Our target is the UPF0122 protein MYPE4850 from Malacoplasma penetrans.

Target sequence: MKELDLSQISLLIDFYGNLLTDKQLQNLIDYYFNDLSLSEIAANNNVSRTAIHDSIKKSKNELEQFENKLKFIYRFNLRKEIYKQIKDNNLLDQLLETEVEQLWKTK

Starting antibody Fv: VH: QVQLVQSGAEVKKPGSSVKVSCKASGGTFSNYIYSWVRQAPGQGLEYLGEVRVFLNVRNYNKKFKGRVTITADKSTSTAYMELSSLRSEDTAVYYCARSHWMVLMDFFYGYYWGQGTMVTVSS VL: DVVMTQSPLSLPVTLGQPASISCRSSQSLVDFLGDIRLNWFQQRPGQSPRRLIYKASNRASGVPDRFSGSGSGTDFTLKISRVEAEDVGVYYCMQGLSMSVTFGQGTKLEIK

Predicted complex (target, then binder):
């Protein structure tokens, strides 16, 4: 489970983490980036180790499916090269706001 | 136009805690990652951890796990780092730094540092 | 964790001459999208650090063109084509491959 490219998981969390519950997201961070074992996370959440394992696996798969279907990361990476060519700073600032602004209500 | 203004120098006794603030201006506070880095006298830079304000999640250097708490307050646009159980080797300048949550935006957004906060731990 | 190793740790340089600083990582810094997550920072005496180079070779805004970065995979170089007095300070490489950040030990550049 930890043999994934950590840069991929980090990007998926940054782009799609708002689509997960707070608990799902924190469990991913704890497992992949805070060096907690499944048992430690399970104890912190008062659930079984198997429940945490299944939650992390499900959350990871959801993030991968979001990108597979929506391609927000891929499409942004393409637009980024186009944005570098824009000379009008006001237009550029407006476009960048559409990329980074949290336009939907969360939490 | 981006400013990261940190709280003033602190002198602490071993075993106590210190909480350093980092007030941010320029841009929407929620769009950023606030990182904490320290530098002991004559030494190099050491990463402590960060908060992703837009996701409300935190990750820490495991060397400091259990002693460092990083938080953010959206209402005051202020990030905080608290270090507990202080020891003399925690004497250092503590910096906050800001980067954009979307790492692919390095070309468009900068990487900024606060002025540093000297924390001295002495008996 | 990704270990970052700099050399040399001390670099005396004659004004107007080139300088070269090496940084090696314990694993590849190429991310999922093919970008190299290596940064260079400069810290002048008594000042906060500032970023010079991001993604191994891109100069940050306001950085003079005498600074350049290169490298791929695990081996990276920061070059100053003609050292000026204002370049005195300590230079750090930093990896940001994921949510875990590490710095090299630093290279102190001095005018001899």
């Amino acid at each position: 489970m930890k043999e994934l490219d950590l840069s991929q998981i980090s990007l998926l969390i940054d782009f799609y983490g708002n689509l997960l519950t707070d608990k799902q997201l924190q469990n991913l961070i704890d497992y992949y980036f805070n060096d907690l074992s499944l048992s430690e996370i399970a104890a912190n959440n008062n659930v079984s180790r198997t429940a945490i394992h299944d939650s992390i696996k499900k959350s990871k798969n959801e993030l991968e499916q979001f990108e597979n279907k929506l391609k927000f990361i891929y499409r942004f990476n393409l637009r980024k090269e186009i944005y570098k060519q824009i000379k009008d700073n006001n237009l550029l600032d407006q476009l960048l706001e559409t990329e980074v602004e949290q336009l939907w209500k969360t939490k | 136009q981006v400013q990261l203004v940190q709280s003033g120098a602190e002198v602490k006794k071993p075993g106590s805690s210190v909480k350093v603030s980092c007030k941010a201006s320029g841009g929407t506070f929620s769009n950023y990652i606030y990182s904490w880095v320290r530098q002991a006298p004559g030494q190099g830079l050491e990463y402590l951890g960060e908060v992703r304000v837009f996701l409300n999640v935190r990750n820490y250097n495991k060397k400091f796990k259990g002693r460092v708490t990083i938080t953010a307050d959206k209402s005051t646009s202020t990030a905080y780092m608290e270090l507990s159980s202080l020891r003399s080797e925690d004497t250092a300048v503590y910096y906050c730094a800001r980067s954009h949550w979307m790492v692919l935006m390095d070309f468009f957004y900068g990487y900024y540092w606060g002025q540093g906060t000297m924390v001295t731990v002495s008996s | 964790d990704v270990v970052m190793t700099q050399s040399p740790l001390s670099l005396p340089v004659t004004l107007g001459q080139p300088a070269s600083i090496s940084c090696r990582s314990s694993q590849s810094l190429v991310d999922f999208l093919g970008d190299i997550r290596l940064n260079w920072f400069q810290q002048r005496p008594g000042q906060s650090p500032r970023r010079l180079i991001y993604k191994a070779s891109n100069r940050a805004s306001g950085v003079p063109d005498r600074f350049s970065g290169s490298g791929s995979g695990t081996d990276f170089t920061l070059k100053i084509s003609r050292v000026e007095a204002e370049d005195v300070g300590v230079y750090y490489c930093m990896q940001g491959l994921s949510m875990s950040v590490t710095f090299g030990q630093g290279t102190k550049l001095e005018i001899k």

Every structure and outcome here is predicted rather than measured, so real binding may differ.

## Mutant 1

With H:Trp101Ser + H:Phe107Tyr, predicted binding is probably worse than that of the starting design. (H: and L: mark the antibody's heavy and light chains, each numbered sequentially; unprefixed residues are the target's.) H:Trp101 rests against Asp14 and Phe15, whereas the small serine only grazes Asp14. Either ring at H:107 meets Lys84, so the missing tryptophan is the likelier culprit, although neither swap is tested alone.

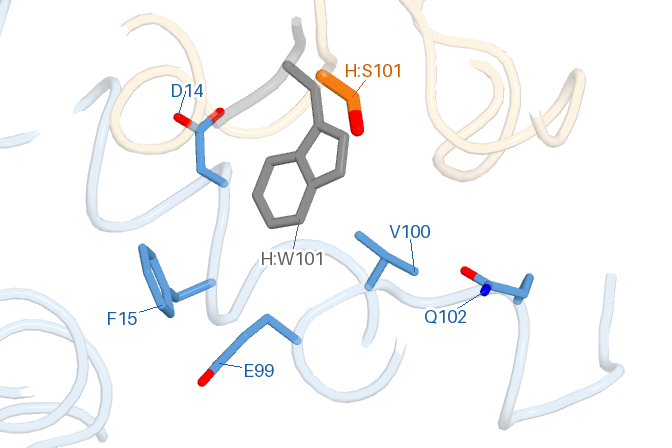
H:Trp101Ser near Asp14 and Phe15, with the old side chain gray, the new one orange and target residues blue. The close-ups each come from a single predicted structure, whose polar contacts are dashed; the description keeps to bonds found in a majority of the models.

## Mutant 2

When we make H:Phe108Met + L:Arg37Met, modelled binding suffers badly. Methionine at H:108 keeps the phenylalanine's partners, Tyr83, Leu92 and Leu96, while L:37 loses a faint touch on Leu11. The antibody also shifts on the target. A flexible chain may fill that hydrophobic patch less well than a ring, but these contacts hardly explain so large a loss.

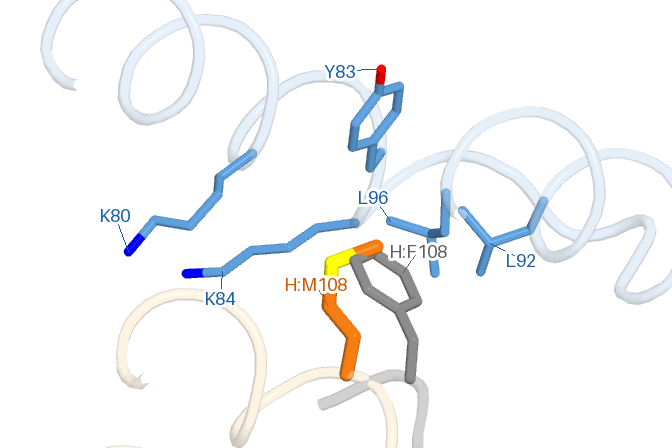
H:Phe108Met beside Tyr83, Leu92 and Leu96.

## Mutant 3

Next comes H:Met102Leu + H:Phe107Glu, predicted to be a better binder. Leucine keeps the methionine's contacts with Phe15 and Phe76 and also reaches Glu99. At H:107, where phenylalanine simply lies against Lys84, glutamate adds a salt bridge. Pairing those charges plausibly helps, though we cannot divide the credit. We carry both swaps forward.

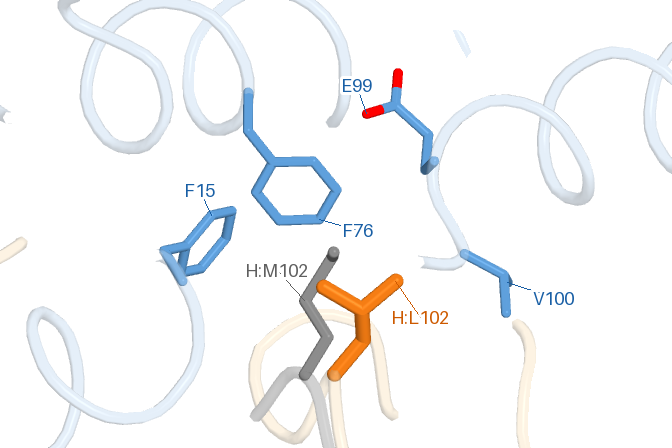
H:Met102Leu among Phe15, Phe76 and Glu99.

## Mutant 4

The computed effect of L:Ser98Gly + L:Met99Ile, judged against the best design so far, is a slight reduction in binding. Glycine nearly gives up the serine's contact with Leu6. L:Met99 stretches across Ser10, Ile13, Ile29 and Phe33, but the shorter, branched isoleucine reaches only Phe33. Either loss could account for the dip.

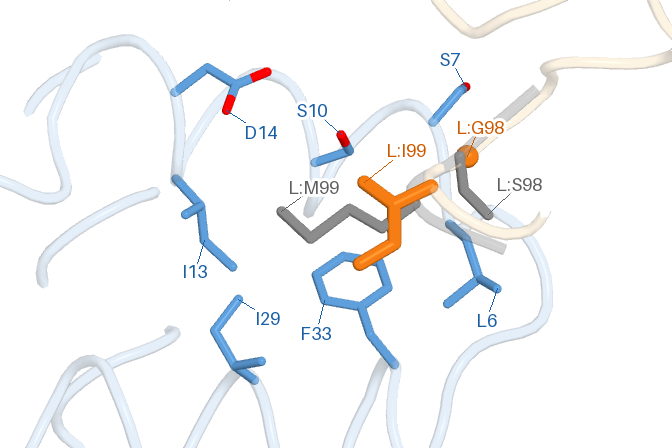
L:Ser98Gly + L:Met99Ile with Leu6, Ile13, Ile29 and Phe33.

## Mutant 5

Now L:Ser98Tyr versus the best design so far: the mutant is expected to bind far more weakly. Serine sits against Leu6, while tyrosine lies along Glu3, Leu4 and Asp5 in a shifted complex, where H:Leu55 loses Ile13. The ring is perhaps too bulky for the original arrangement.

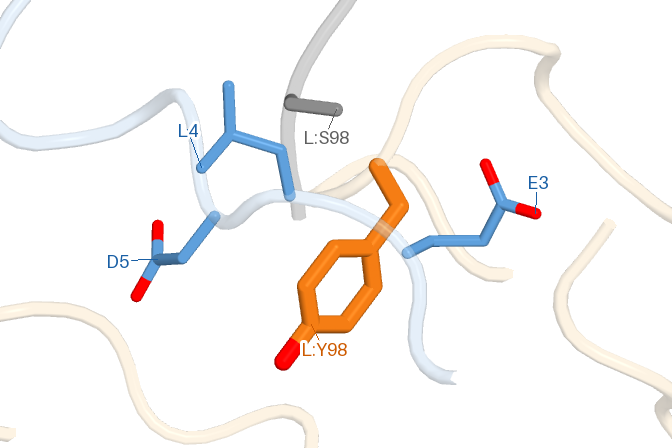
L:Ser98Tyr near Glu3, Leu4 and Asp5, with the old binder laid onto the new pose.

## Mutant 6

After H:Asn31Ser + L:Met99Ile, predicted binding is worse than that of the best design so far. H:31 trades its contact with Val100 for a glancing one with Trp104. Isoleucine at L:99 again keeps only Phe33, which suggests that methionine's reach matters, though the accompanying swap may contribute.

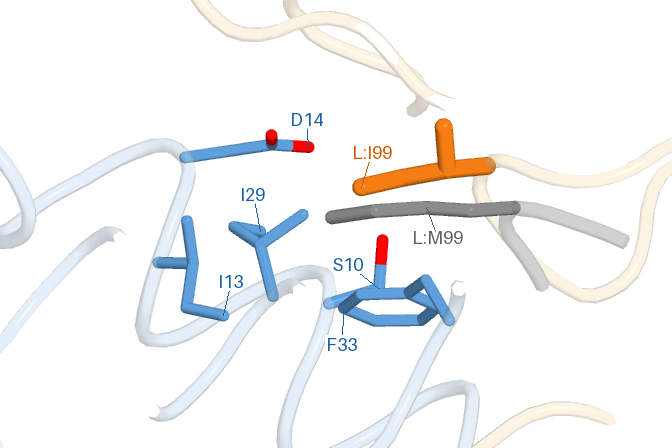
L:Met99Ile facing Ser10, Ile13, Ile29 and Phe33.

## Mutant 7

As for H:Trp101Arg, modelled binding is essentially unaffected. In the best design so far, the tryptophan touches Asp14, Phe15, Val100 and Glu101. Arginine instead forms a salt bridge with Asp14, but the antibody moves and H:Arg52 loses its own bridge to that aspartate. The gain and losses may cancel, and we keep tryptophan.

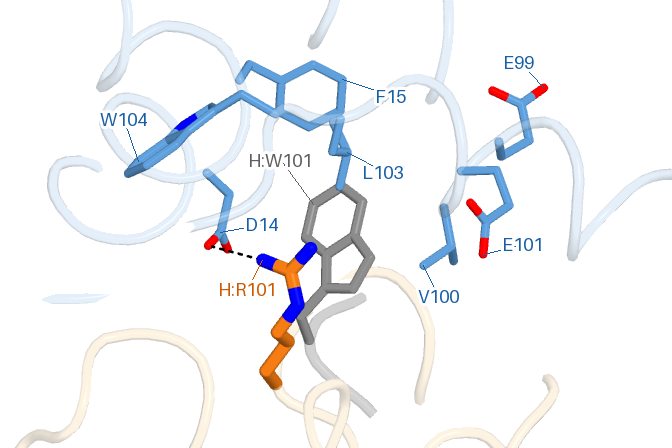
H:Trp101Arg with Asp14, Phe15, Val100 and Glu101.

## Mutant 8

Then we have H:Leu102Val, a roughly neutral change in the prediction. The shorter valine holds on to Phe15 but lets go of Phe76 and Glu99. Hydrophobic contact with Phe15 may be most of what this position needs. Leucine stays.

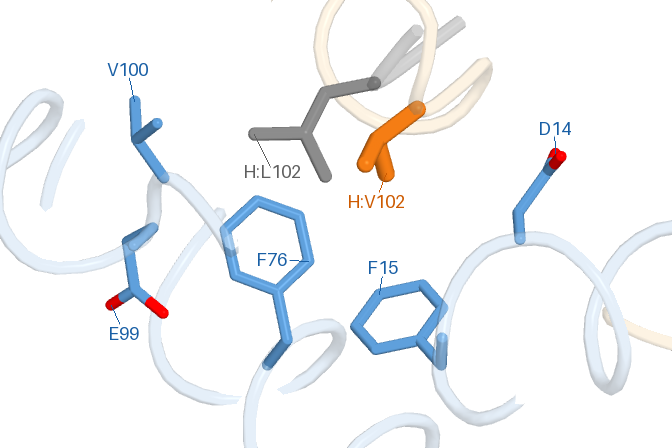
H:Leu102Val beside Phe15, Phe76 and Glu99.

## Mutant 9

The expected effect of H:Trp101Asp + L:Leu33Gln is a reduction in binding. Aspartate abandons the tryptophan's partners and pairs with Lys105 as the antibody repositions. L:Leu33 nestles against Leu11, Ile73 and Asn77, while glutamine retains only Leu11. An acid near Asp14 and a polar group on a largely hydrophobic patch are both plausible liabilities.

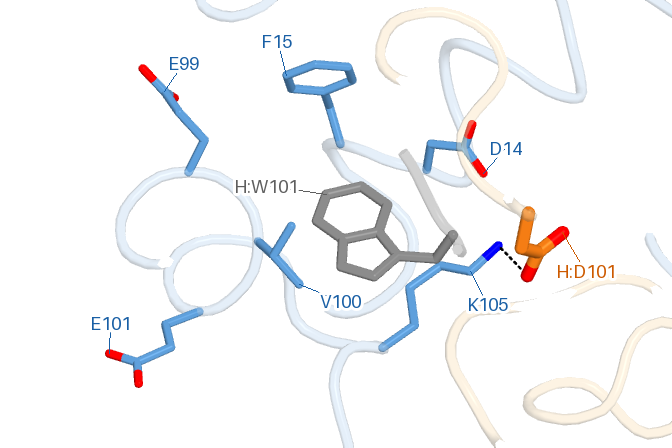
H:Trp101Asp with Asp14, Phe15 and Lys105.

## Mutant 10

So, H:Arg52Asn against the best design so far: predicted binding is much weaker. Arginine forms a salt bridge with Asp14, and the short, neutral asparagine finds no lasting contact at all. Since this swap stands alone, it argues for a long, positive side chain here.

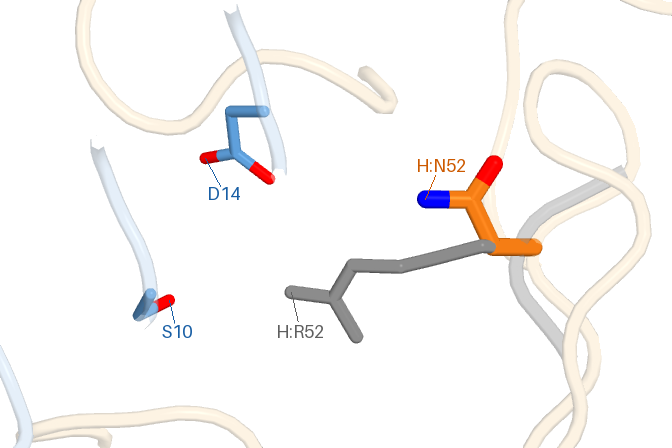
H:Arg52Asn near Ser10 and Asp14.

## Mutant 11

With L:Ser100Lys, computed binding is better than that of the best design so far. Serine has no stable partner on the target. Lysine reaches a target loop, lying against Phe33 and forming a salt bridge with Asp35, so its length and charge both seem useful. We carry it forward.

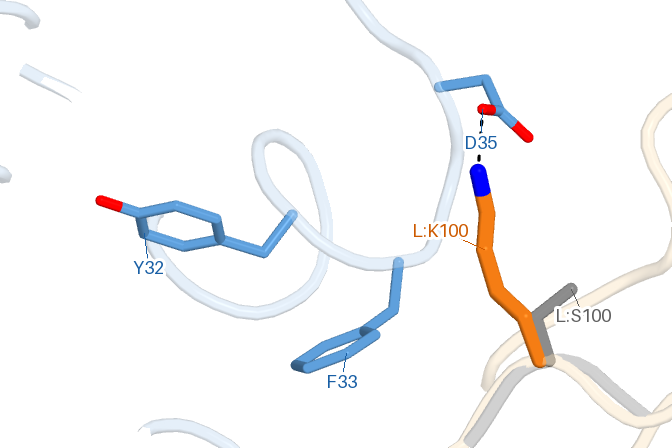
L:Ser100Lys beside Tyr32, Phe33 and Asp35.

## Mutant 12

Turning to H:Leu55His, predicted binding suffers greatly. Leucine fits against Ile13, Gly17, Asn18 and Leu25. Histidine stays by Gly17 and hydrogen-bonds to the backbone of Ile13 and Asp14, but leaves Asn18 and Leu25. H:Arg58 also loses its backbone hydrogen bond to Asn34. The new polar bonds apparently cannot replace a snug hydrophobic fit.

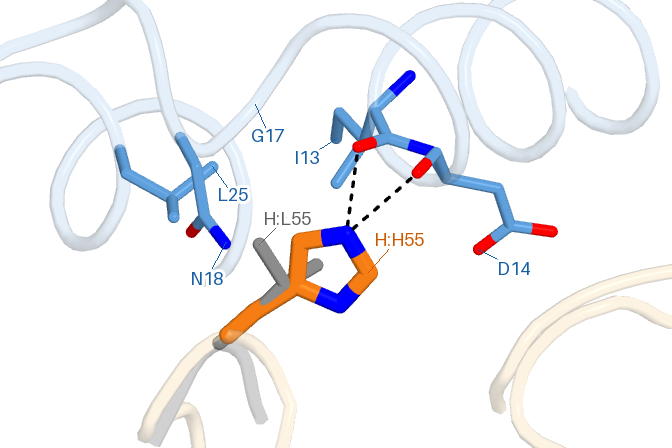
H:Leu55His among Ile13, Asp14, Gly17 and Leu25.

## Mutant 13

Here is L:Lys100Tyr, probably a worse binder according to the prediction. Tyrosine keeps neither the contact with Phe33 nor the salt bridge with Asp35. H:Lys62 picks up a bridge to Asp35, seemingly without making up the difference.

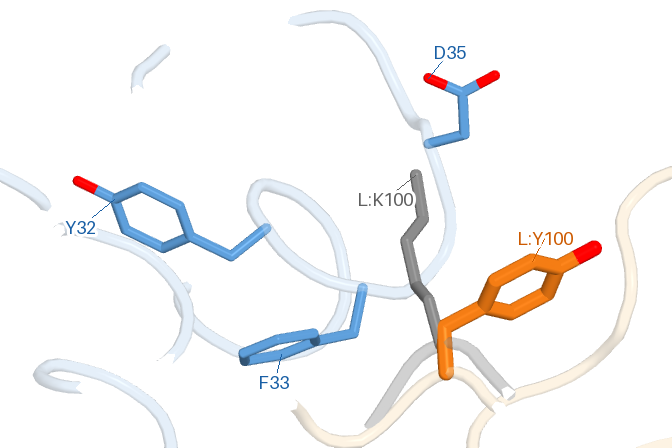
L:Lys100Tyr near Tyr32, Phe33 and Asp35.

## Mutant 14

The modelled effect of H:Trp101Arg, now on a design containing L:Lys100, is an improvement in binding. Here tryptophan touches only Asp14, and arginine hydrogen-bonds to that residue's backbone while H:Arg52 keeps its salt bridge. Compared with mutant 7, there is less packing to give up and no bridge is displaced, which may explain the different outcome. We keep the arginine.

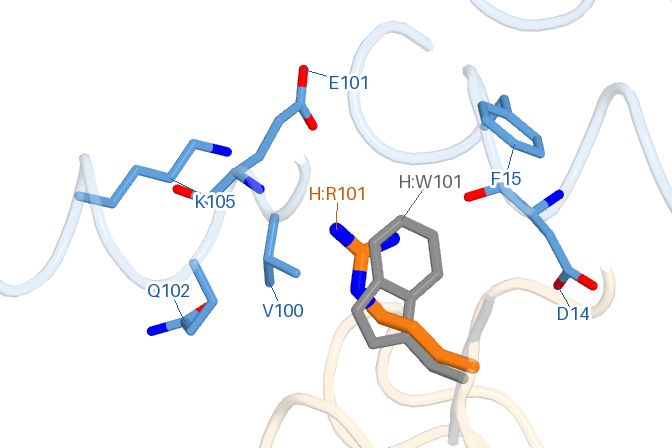
H:Trp101Arg with Asp14, Phe15 and Glu101.

## Mutant 15

Set L:Met99Ile + L:Lys100Arg against the best design so far, and the mutant is expected to bind more weakly. Arginine preserves the bridge to Asp35 and exchanges contact with Phe33 for a hydrogen bond to the Tyr32 backbone. Isoleucine gains Leu6 but loses Ile13, Ile29 and a backbone hydrogen bond to Ser10. That makes L:99 the likelier cause, without clearing the arginine.

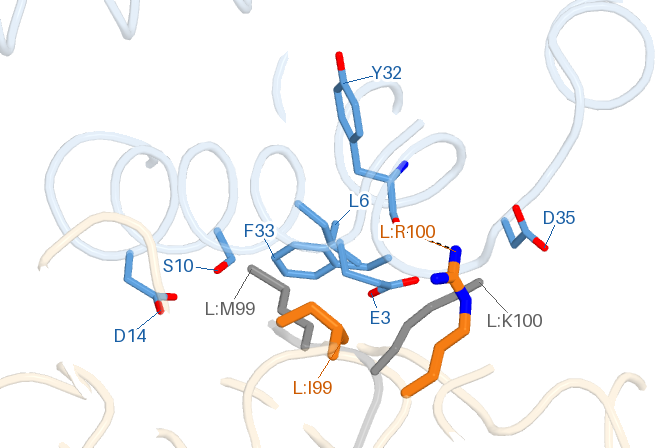
L:Met99Ile + L:Lys100Arg with Ser10, Tyr32, Phe33 and Asp35.

## Mutant 16

After L:Phe32Tyr, predicted binding is on par with that of the best design so far. Both residues lie against Gln8 and Leu11 and make a backbone hydrogen bond to Ser7. Tyrosine adds a hydrogen bond to Gln8, which may merely replace one with water. Phenylalanine stays.

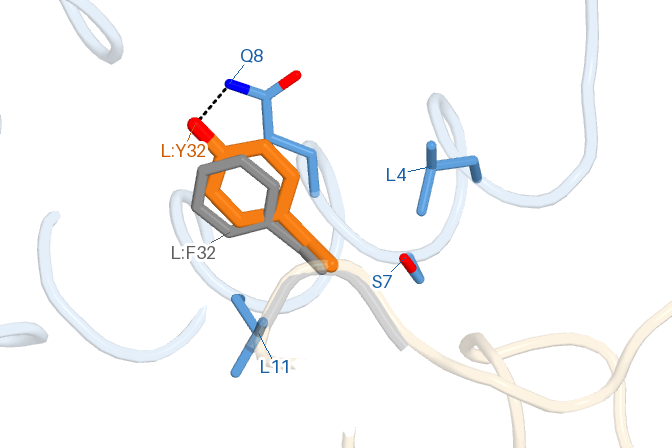
L:Phe32Tyr beside Ser7, Gln8 and Leu11.

## Mutant 17

In the case of H:Phe54Pro + L:Met99Ile, computed binding suffers severely. H:Phe54 touches Asn18, Glu101 and Gln102, whereas proline only brushes Thr106. Nearby, H:Leu55, H:Arg58 and H:Asn59 lose contacts too, so proline may distort their loop, CDR-H2. Isoleucine once more holds only Phe33, and both swaps may contribute.

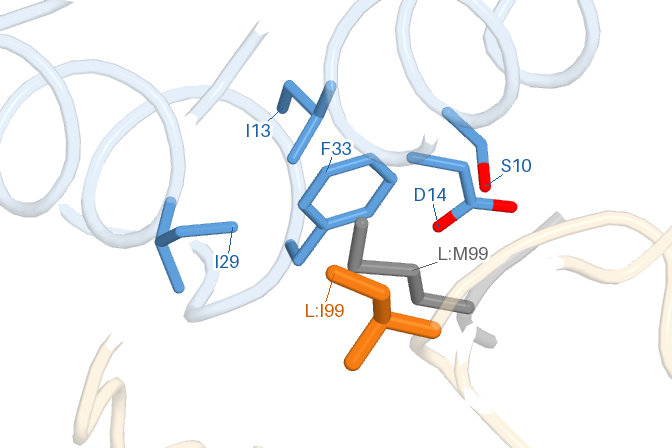
L:Met99Ile with Ser10, Ile13, Ile29 and Phe33.

## What this target wants

The best design overall is mutant 14, predicted to bind far better than the start. It carries H:Trp101Arg + H:Met102Leu + H:Phe107Glu + L:Ser100Lys.

Its sequence: VH: QVQLVQSGAEVKKPGSSVKVSCKASGGTFSNYIYSWVRQAPGQGLEYLGEVRVFLNVRNYNKKFKGRVTITADKSTSTAYMELSSLRSEDTAVYYCARSHRLVLMDEFYGYYWGQGTMVTVSS VL: DVVMTQSPLSLPVTLGQPASISCRSSQSLVDFLGDIRLNWFQQRPGQSPRRLIYKASNRASGVPDRFSGSGSGTDFTLKISRVEAEDVGVYYCMQGLSMKVTFGQGTKLEIK

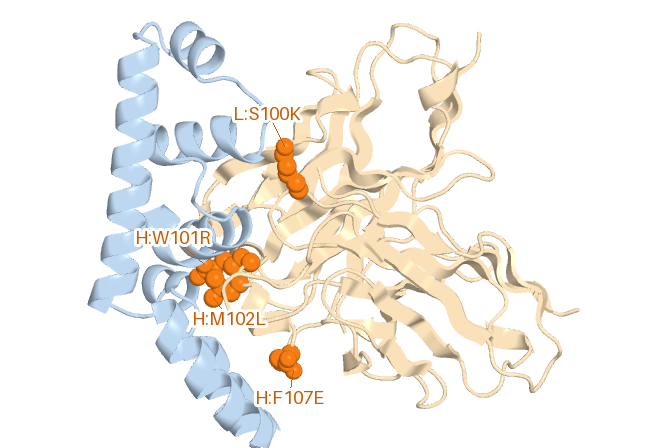
The final complex, with the target pale blue, the binder pale orange and side chains that differ from the start as orange spheres.

The predictions favor long, positive side chains facing the target's aspartates: H:Arg52 and H:Arg101 at Asp14, and L:Lys100 at Asp35. The benefit of H:Arg101 depends on context, appearing where H:Arg52 keeps its bridge. They also favor glutamate at H:107, beside Lys80 and Lys84, although it is only tested together with H:Leu102 and its salt bridge is absent from the final model.

Around those charges, they favor hydrophobic side chains that fit the target's helices: H:Leu55 at Ile13 and Leu25 and, on the evidence of paired swaps, L:Met99 at Ile13 and Ile29, L:Leu33 at Leu11 and Ile73, and H:Phe108 at Tyr83, Leu92 and Leu96. H:102 accepts leucine or valine against Phe15, and L:32 accepts phenylalanine or tyrosine.

They argue most clearly against a short, neutral residue at H:52, histidine at H:55 and a bulky ring at L:98. With less certainty, they also discourage isoleucine at L:99, proline at H:54, tyrosine at L:100, and serine or aspartate at H:101.